Side-chain choices in a minibinder against sarcosine oxidase subunit gamma

How do you cover a hydrophobic surface that has charged side chains running through it? That is the problem at this site on the gamma subunit of bacterial sarcosine oxidase, where leucines, valines and a phenylalanine lie among arginines and carboxylates that are costly to strip of water. All the complexes here are computer models, so every binding outcome is a prediction rather than a measurement.

Target sequence: MARSARARRCACTIWGRASPRASRSCRSSTPRERAFMVEPSEWPAPIEAAGLAVRMEEGMQAATLRYFEPGGAFAAAVREASGAALPQPLEAAQSADGQLTLAWCSPTETLLLTPSAERLAQLEARLASAPDGCLVNLSGGLEVLRVTGERLAELLSCLGGTASVPRPGEARRSRVADVPVLALSVRPGEALLLVDRAYAEHLMGWIRETLLDFEGA

Starting binder: MHYDFFFDLTAEKFFPDDKALEIIDDAIEKNGGKPLSREEADKVASKQGFTPEQKKIFAFYLYEASLVRQ

Predicted complex (target, then binder):
Amino acid sequence: MARSARARRCACTIWGRASPRASRSCRSSTPRERAFMVEPSEWPAPIEAAGLAVRMEEGMQAATLRYFEPGGAFAAAVREASGAALPQPLEAAQSADGQLTLAWCSPTETLLLTPSAERLAQLEARLASAPDGCLVNLSGGLEVLRVTGERLAELLSCLGGTASVPRPGEARRSRVADVPVLALSVRPGEALLLVDRAYAEHLMGWIRETLLDFEGA
Amino acid sequence: MHYDFFFDLTAEKFFPDDKALEIIDDAIEKNGGKPLSREEADKVASKQGFTPEQKKIFAFYLYEASLVRQ
């Protein structure tokens, strides 16, 4: 009764307290709609302007690694299964074979990206019994924008402020153009912006408008 | 979860109705609004008829939710 009413209020609170994501989760999101990928022909066209290129990375697989301790048994299992260590705070790195990109999100969470569905499936299977953590496959619910060019830092500073701009080997959790993102870089002149699929088109549109100002300068 | 849109996506993928959320809220309320231990979260997850994968994910997220709630 009264305890149940309090608990029901918290359901929306769990998923996103006072954030744009919480509101969307309470109002309109459904698992089926999120699992439905928009056909490639419906994605925004790549942007090439002002010495910059911005495109959505089709086919990129995404997962999070969640764990209690970054130096614990799950971290060891990840290293054994993937050949890559969990990144240090605020770092992003690729595996030696270039197939995996790992980016620090928080003391208990690391993003994993790979272009290989087969590699991700192998990791899922090998980590299924690992202690004190889990791999959560989020492919199809996230989009990756690749930003390249000499004015990359200028663009990202304009969108989300200087602190949101990752240097090579860095990951930054921030808001870019009012969209929650994880921004990461593993090489000069390139950054990846990881965003909820529901916001990807909005972010692309905002970037396109911003780049009109860059060309005018 | 103010920074963790991954949490929302995970819930939608593995628990496509609100049943899991209701179970999480109920378990925390029954625990007096206090954080659950890992063992307590495992026990709640074990009672739900989940697949092994769902059980592991659910227990982890119940534990995390109990820490940030309240």

The 70-residue binder meets the target mainly through helices 1 and 4. Each variant is built on the best design so far, called the parent, and compared with it. Mutations always refer to the binder.

1. In D8I+E12D+E64S, helix 1 gives up D8, which grazes target W15 and G16, and E12, which rests on target P31. Helix 4 gives up E64, salt-bridged to target R66. As for the predicted result, the binder ends up binding about as well as before, so the parent stays. I8 and D12 find no steady partner, while S64 hydrogen-bonds to target T108 in a shifted pose. The lost contacts may be dispensable, or the effects may cancel.

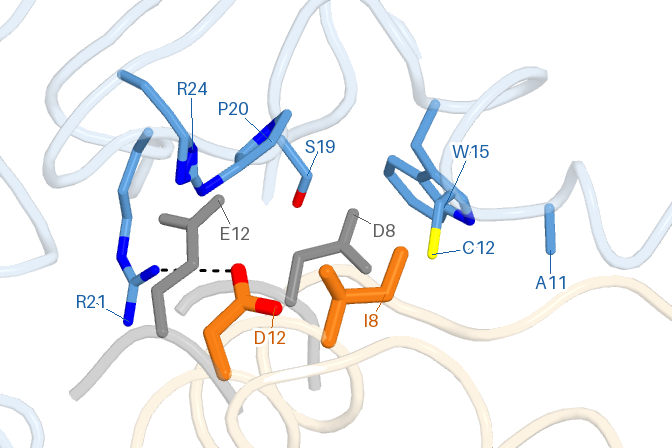
E12D and D8I near target W15, P20, R21 and R24, with old side chains gray, new ones orange and target residues blue. Dashes in these pictures mark polar contacts in a single prediction; the discussion ignores those that don't recur across predictions.

2. Y61L replaces a helix 4 tyrosine that lies against target R66 and hydrogen-bonds to it. The binder with Y61L is predicted to outbind the parent by a wide margin, and becomes the new parent. L61 only brushes R66, but the pose shifts, and binder T10 and the backbone of binder F6 now hydrogen-bond to that arginine, while binder D4 loses its salt bridge to it. Removing the bulky ring probably lets helix 1 settle against R66.

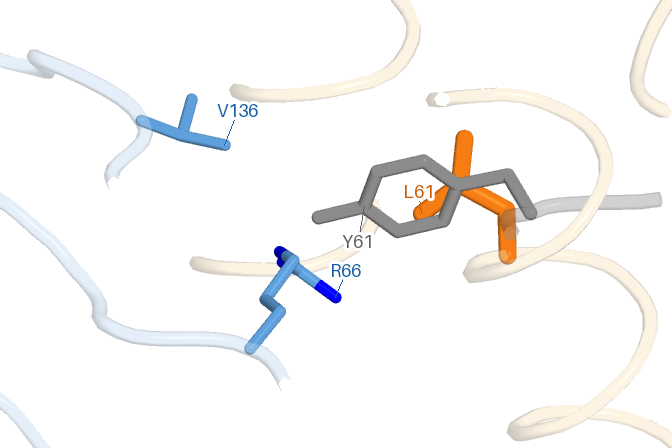
Y61L with target R66 and V136.

3. T10S removes a methyl group from the helix 1 threonine that hydrogen-bonds to target R66 and packs against both it and target V136. Relative to the parent, T10S makes the design a poorer binder in the model. S10 keeps the hydrogen bond but loses the packing, which suggests that the hydroxyl alone is not enough here.

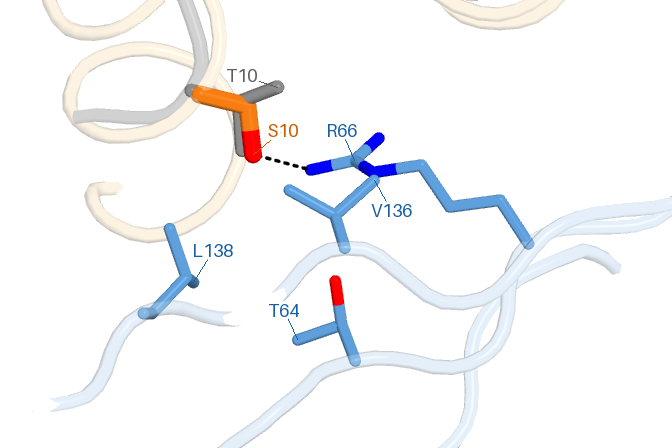
T10S with target T64, R66, V136 and L138, the old binder laid onto the new pose.

4. L9E puts a charge on helix 1 where leucine sits against target L138, G141 and L142. The binder bearing L9E is expected to stick to the target less well than the parent. E9 still reaches L138 and G141, but loses L142 and lies near target D196. The likely costs are repulsion between the acids and partial burial of a carboxylate on a nonpolar patch.

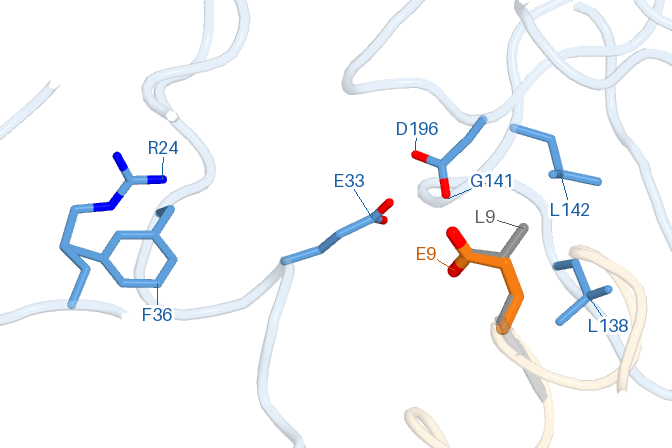
L9E with target L138, G141, L142 and D196.

5. Here F60L is examined, at a helix 4 ring that spans target R66, Y67, F68, D132, G133 and C134. Predicted binding is enhanced, and the mutation is carried forward. L60 keeps all those partners except D132. As the pose adjusts, binder I57 meets target C134 and binder L61 packs against target R66, although binder T10 loses its hydrogen bond. A smaller side chain may let helix 4 seat more closely.

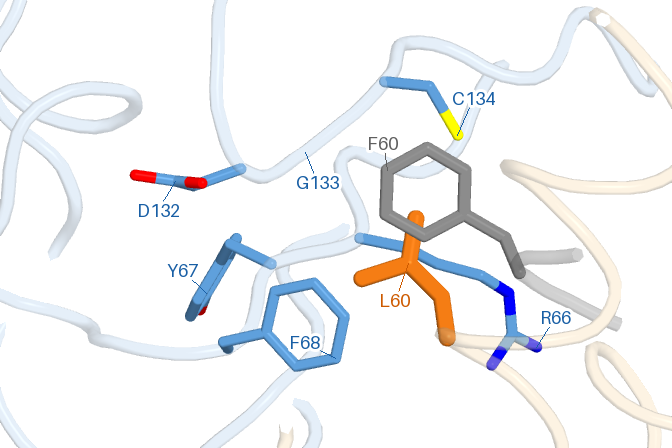
F60L with target R66, Y67, F68 and D132 through C134.

6. D8W installs a large aromatic at a helix 1 position with no steady target contact. As for its modelled effect, the binder ends up binding much as before, and the parent is retained. The tryptophan finds no lasting partner either, so its extra hydrophobic surface apparently goes unused.

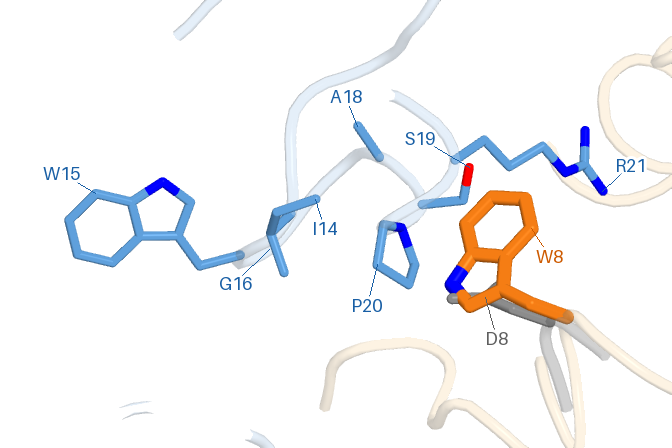
D8W near target I14, W15, G16 and R21.

7. Y63F takes the hydroxyl off a helix 4 tyrosine lying against target F68 and T108. The binder with Y63F matches the parent in predicted binding and is not kept. F63 has the same partners, so the hydroxyl seems to add little.

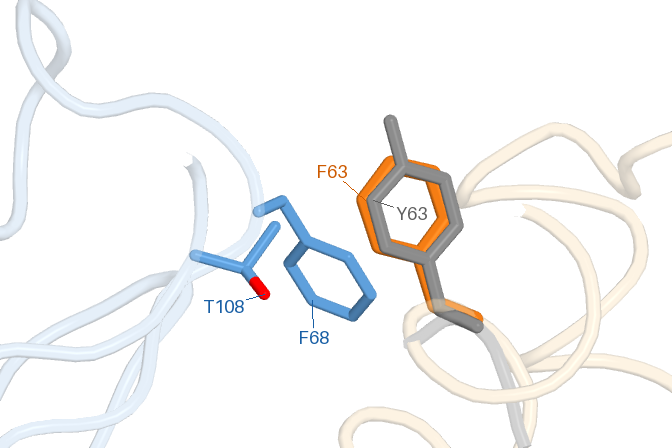
Y63F with target F68 and T108.

8. F6L+A41V+R69Y alters helix 1, helix 3 and the C-terminal tail. F6 contacts target T64, C105, E109, L111, L142 and L182, and its backbone hydrogen-bonds to target R66; binder A41 and R69 have no steady contacts. Relative to the parent, the combination makes a better predicted binder, and all three mutations are carried forward. L6 packs against target T64, E109, L142 and L194, without the backbone bond. V41 just grazes target F68, as Y69 does target R173, and binder E64 gains a hydrogen bond to target S106. A better fit at position 6 is plausible, but no variant separates the three.

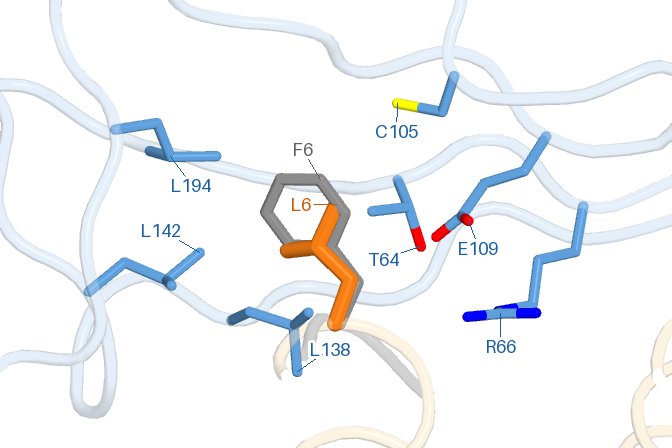
F6L with target T64, R66, C105, E109, L142 and L194.

9. E64H replaces the glutamate that salt-bridges to target R66 and hydrogen-bonds to target S106, but also sits near the like charge of target E109. The binder bearing E64H is predicted to stick as well as the parent, which stays. H64 hydrogen-bonds to target S106 and T108. Losing the salt bridge may be offset by the new bond and by relief from repulsion.

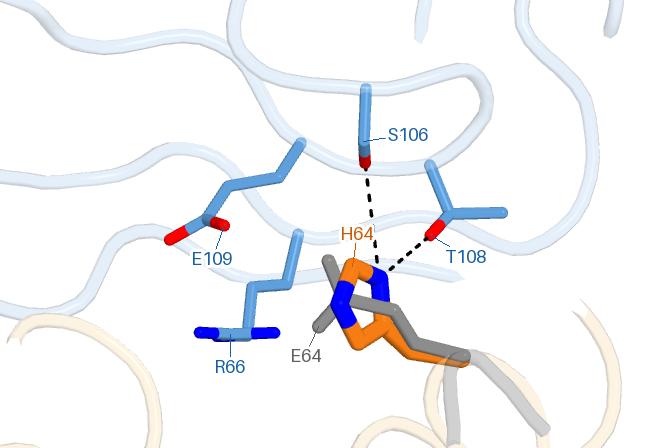
E64H with target R66, S106, T108 and E109.

10. Here D17N is examined, neutralizing a loop residue that has no regular contact with the target. Computed binding is essentially unaffected, and the parent stands. N17 likewise finds no partner, as might be expected outside the interface.

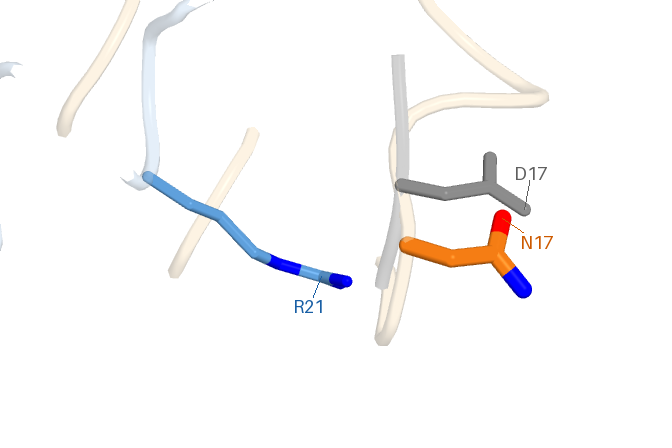
D17N with target R21.

11. E64T puts a short, neutral side chain in place of the glutamate bonded to target R66 and S106. As for this swap, the binder is predicted to end up binding about as well as before, so E64 remains. T64 hydrogen-bonds to target T108. As with histidine, an attraction and a repulsion disappear together, perhaps leaving the balance unchanged.

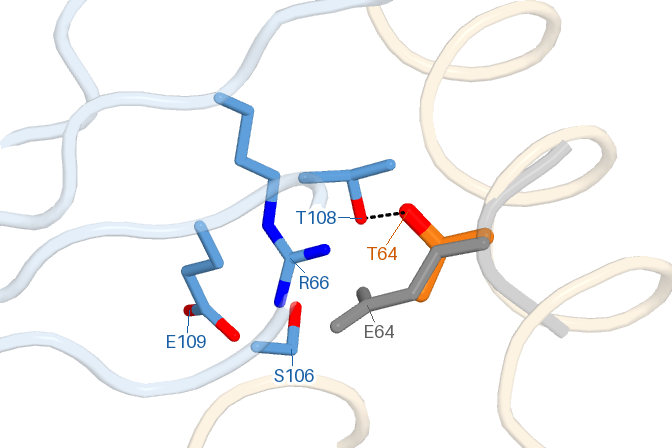
E64T with target R66, S106, T108 and E109.

12. D4Y+V41W+E64Q changes the loop residue D4, which lies near target E109 and packs and salt-bridges with target R173. It also replaces V41, at the edge of target F68, and E64, the partner of target R66 and S106. The binder with these mutations is predicted to underperform the parent severely. Y4 hardly reaches R173, W41 has no steady contact, and Q64 hydrogen-bonds to target R66 and E109 in a shifted pose. Since position 64 tolerates other neutral residues, suspicion falls on the lost D4 salt bridge or the bulk of W41, though none of the three is tested alone.

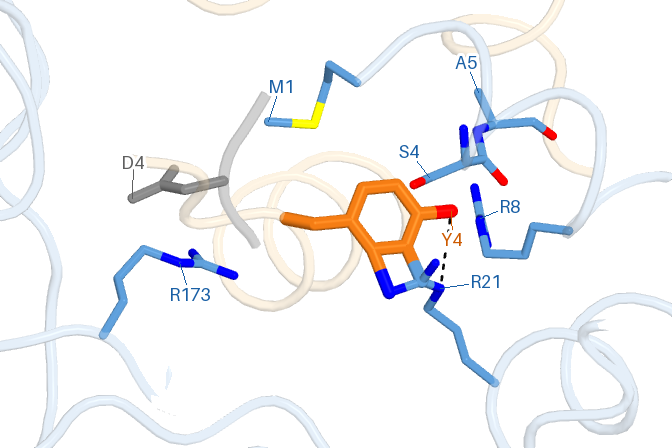
D4Y with target R8, R21 and R173.

13. P16D+I57H+A59E changes residues with only glancing contacts: loop residue P16 with target R21, and on helix 4, I57 with target C134 and V136 and A59 with target F68. Relative to the parent, the set yields an equivalent binder in the model and is not adopted. H57 packs against C134, E59 still only skims F68, and D16 has no steady partner. These fringe positions appear to tolerate polar groups.

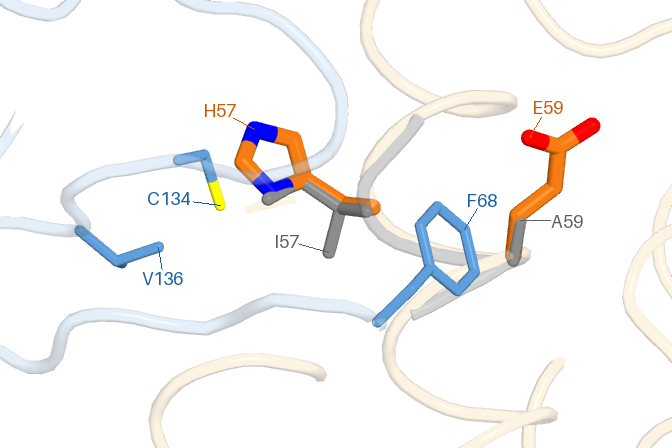
I57H and A59E with target F68, C134 and V136.

14. M1P+D8L+E22K affects the N-terminus, helix 1 and helix 2, at residues that make no consistent target contact. The binder bearing them is expected to stick about as well as the parent, which is kept. L8 brushes target R32, while P1 and K22 stay unengaged. Binder T10 and the backbone of binder L6 gain hydrogen bonds to target R66, with no evident net benefit.

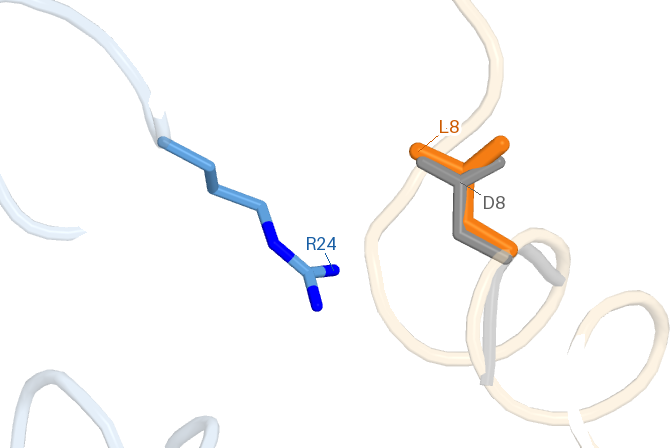
D8L with target R24.

15. Here T10Y is examined, enlarging the threonine that nestles against target R66 and V136. Predicted binding is diminished. Y10 keeps both partners and adds target C134, but the pose shifts, with binder L6 leaving target T64 and binder L61 no longer packing against R66. The ring probably gains its contact at its neighbours' expense. Together with T10S, this suggests a space suited to threonine's size.

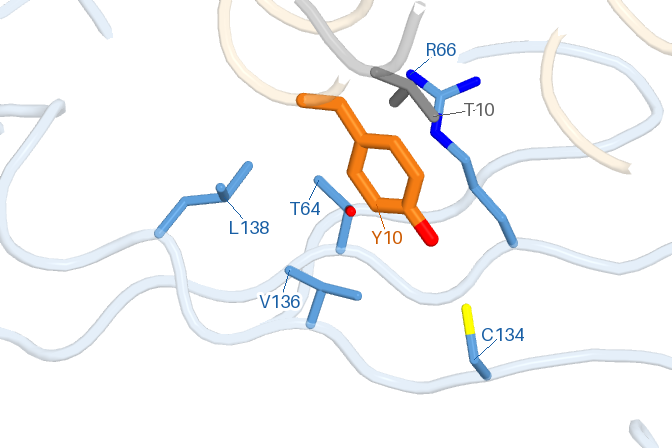
T10Y with target T64, R66, C134, V136 and L138.

16. Y63M puts a flexible chain in place of the ring resting on target F68 and T108. As for predicted binding, the binder ends up about where it was, and the parent stays. M63 holds only F68. Binder A59 also meets F68 and helix 1 gains hydrogen bonds to target R66, while binder E64 loses its bond to target S106. Nonpolar contact with F68 may be all that position 63 needs.

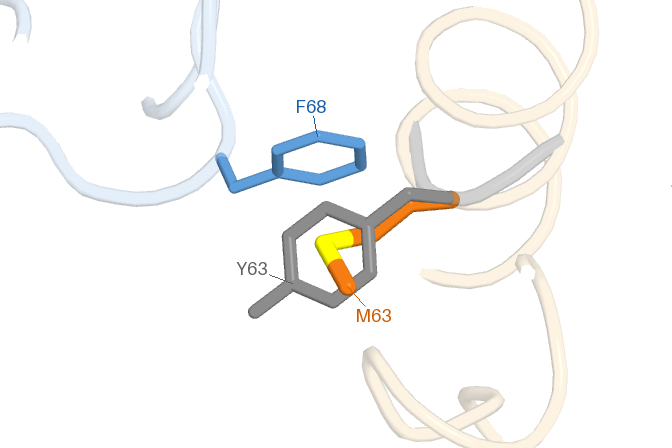
Y63M with target F68, the old binder laid onto the new pose.

The best design overall carries F6L+A41V+F60L+Y61L+R69Y. It is predicted to bind far better than the start, and its interface is modelled with confidence.

Final binder: MHYDFLFDLTAEKFFPDDKALEIIDDAIEKNGGKPLSREEVDKVASKQGFTPEQKKIFALLLYEASLVYQ

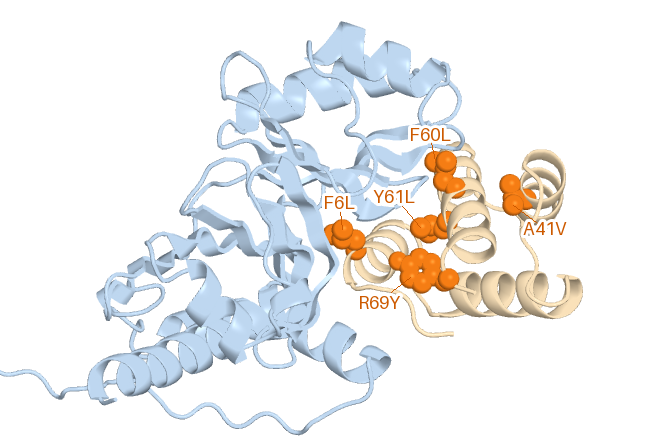
The whole final complex, with the target pale blue, the binder pale orange and the side chains that differ from the start as orange spheres.

So what does this target want? On binder helix 1, the predictions favor nonpolar F5, L6, L9 and F14 over the target surface formed by V136, L138, L142 and L194, with a compact threonine at position 10 and binder K13 bonded to the backbone of target N137. On helix 4, they favor leucine over the original aromatics at positions 60 and 61, beside target R66, and accept tyrosine, phenylalanine or methionine at 63, against target F68.

Around that core, the favored design pairs binder D4 with target R173, binder R38 with target D132, and binder K56 with the target backbone at A130 and G133, although none of these is tested alone. Position 64 accepts several polar side chains, and changes at 8 and 17 make little difference. The predictions argue against an acid at 9, against serine or tyrosine at 10, and against the combination D4Y+V41W+E64Q.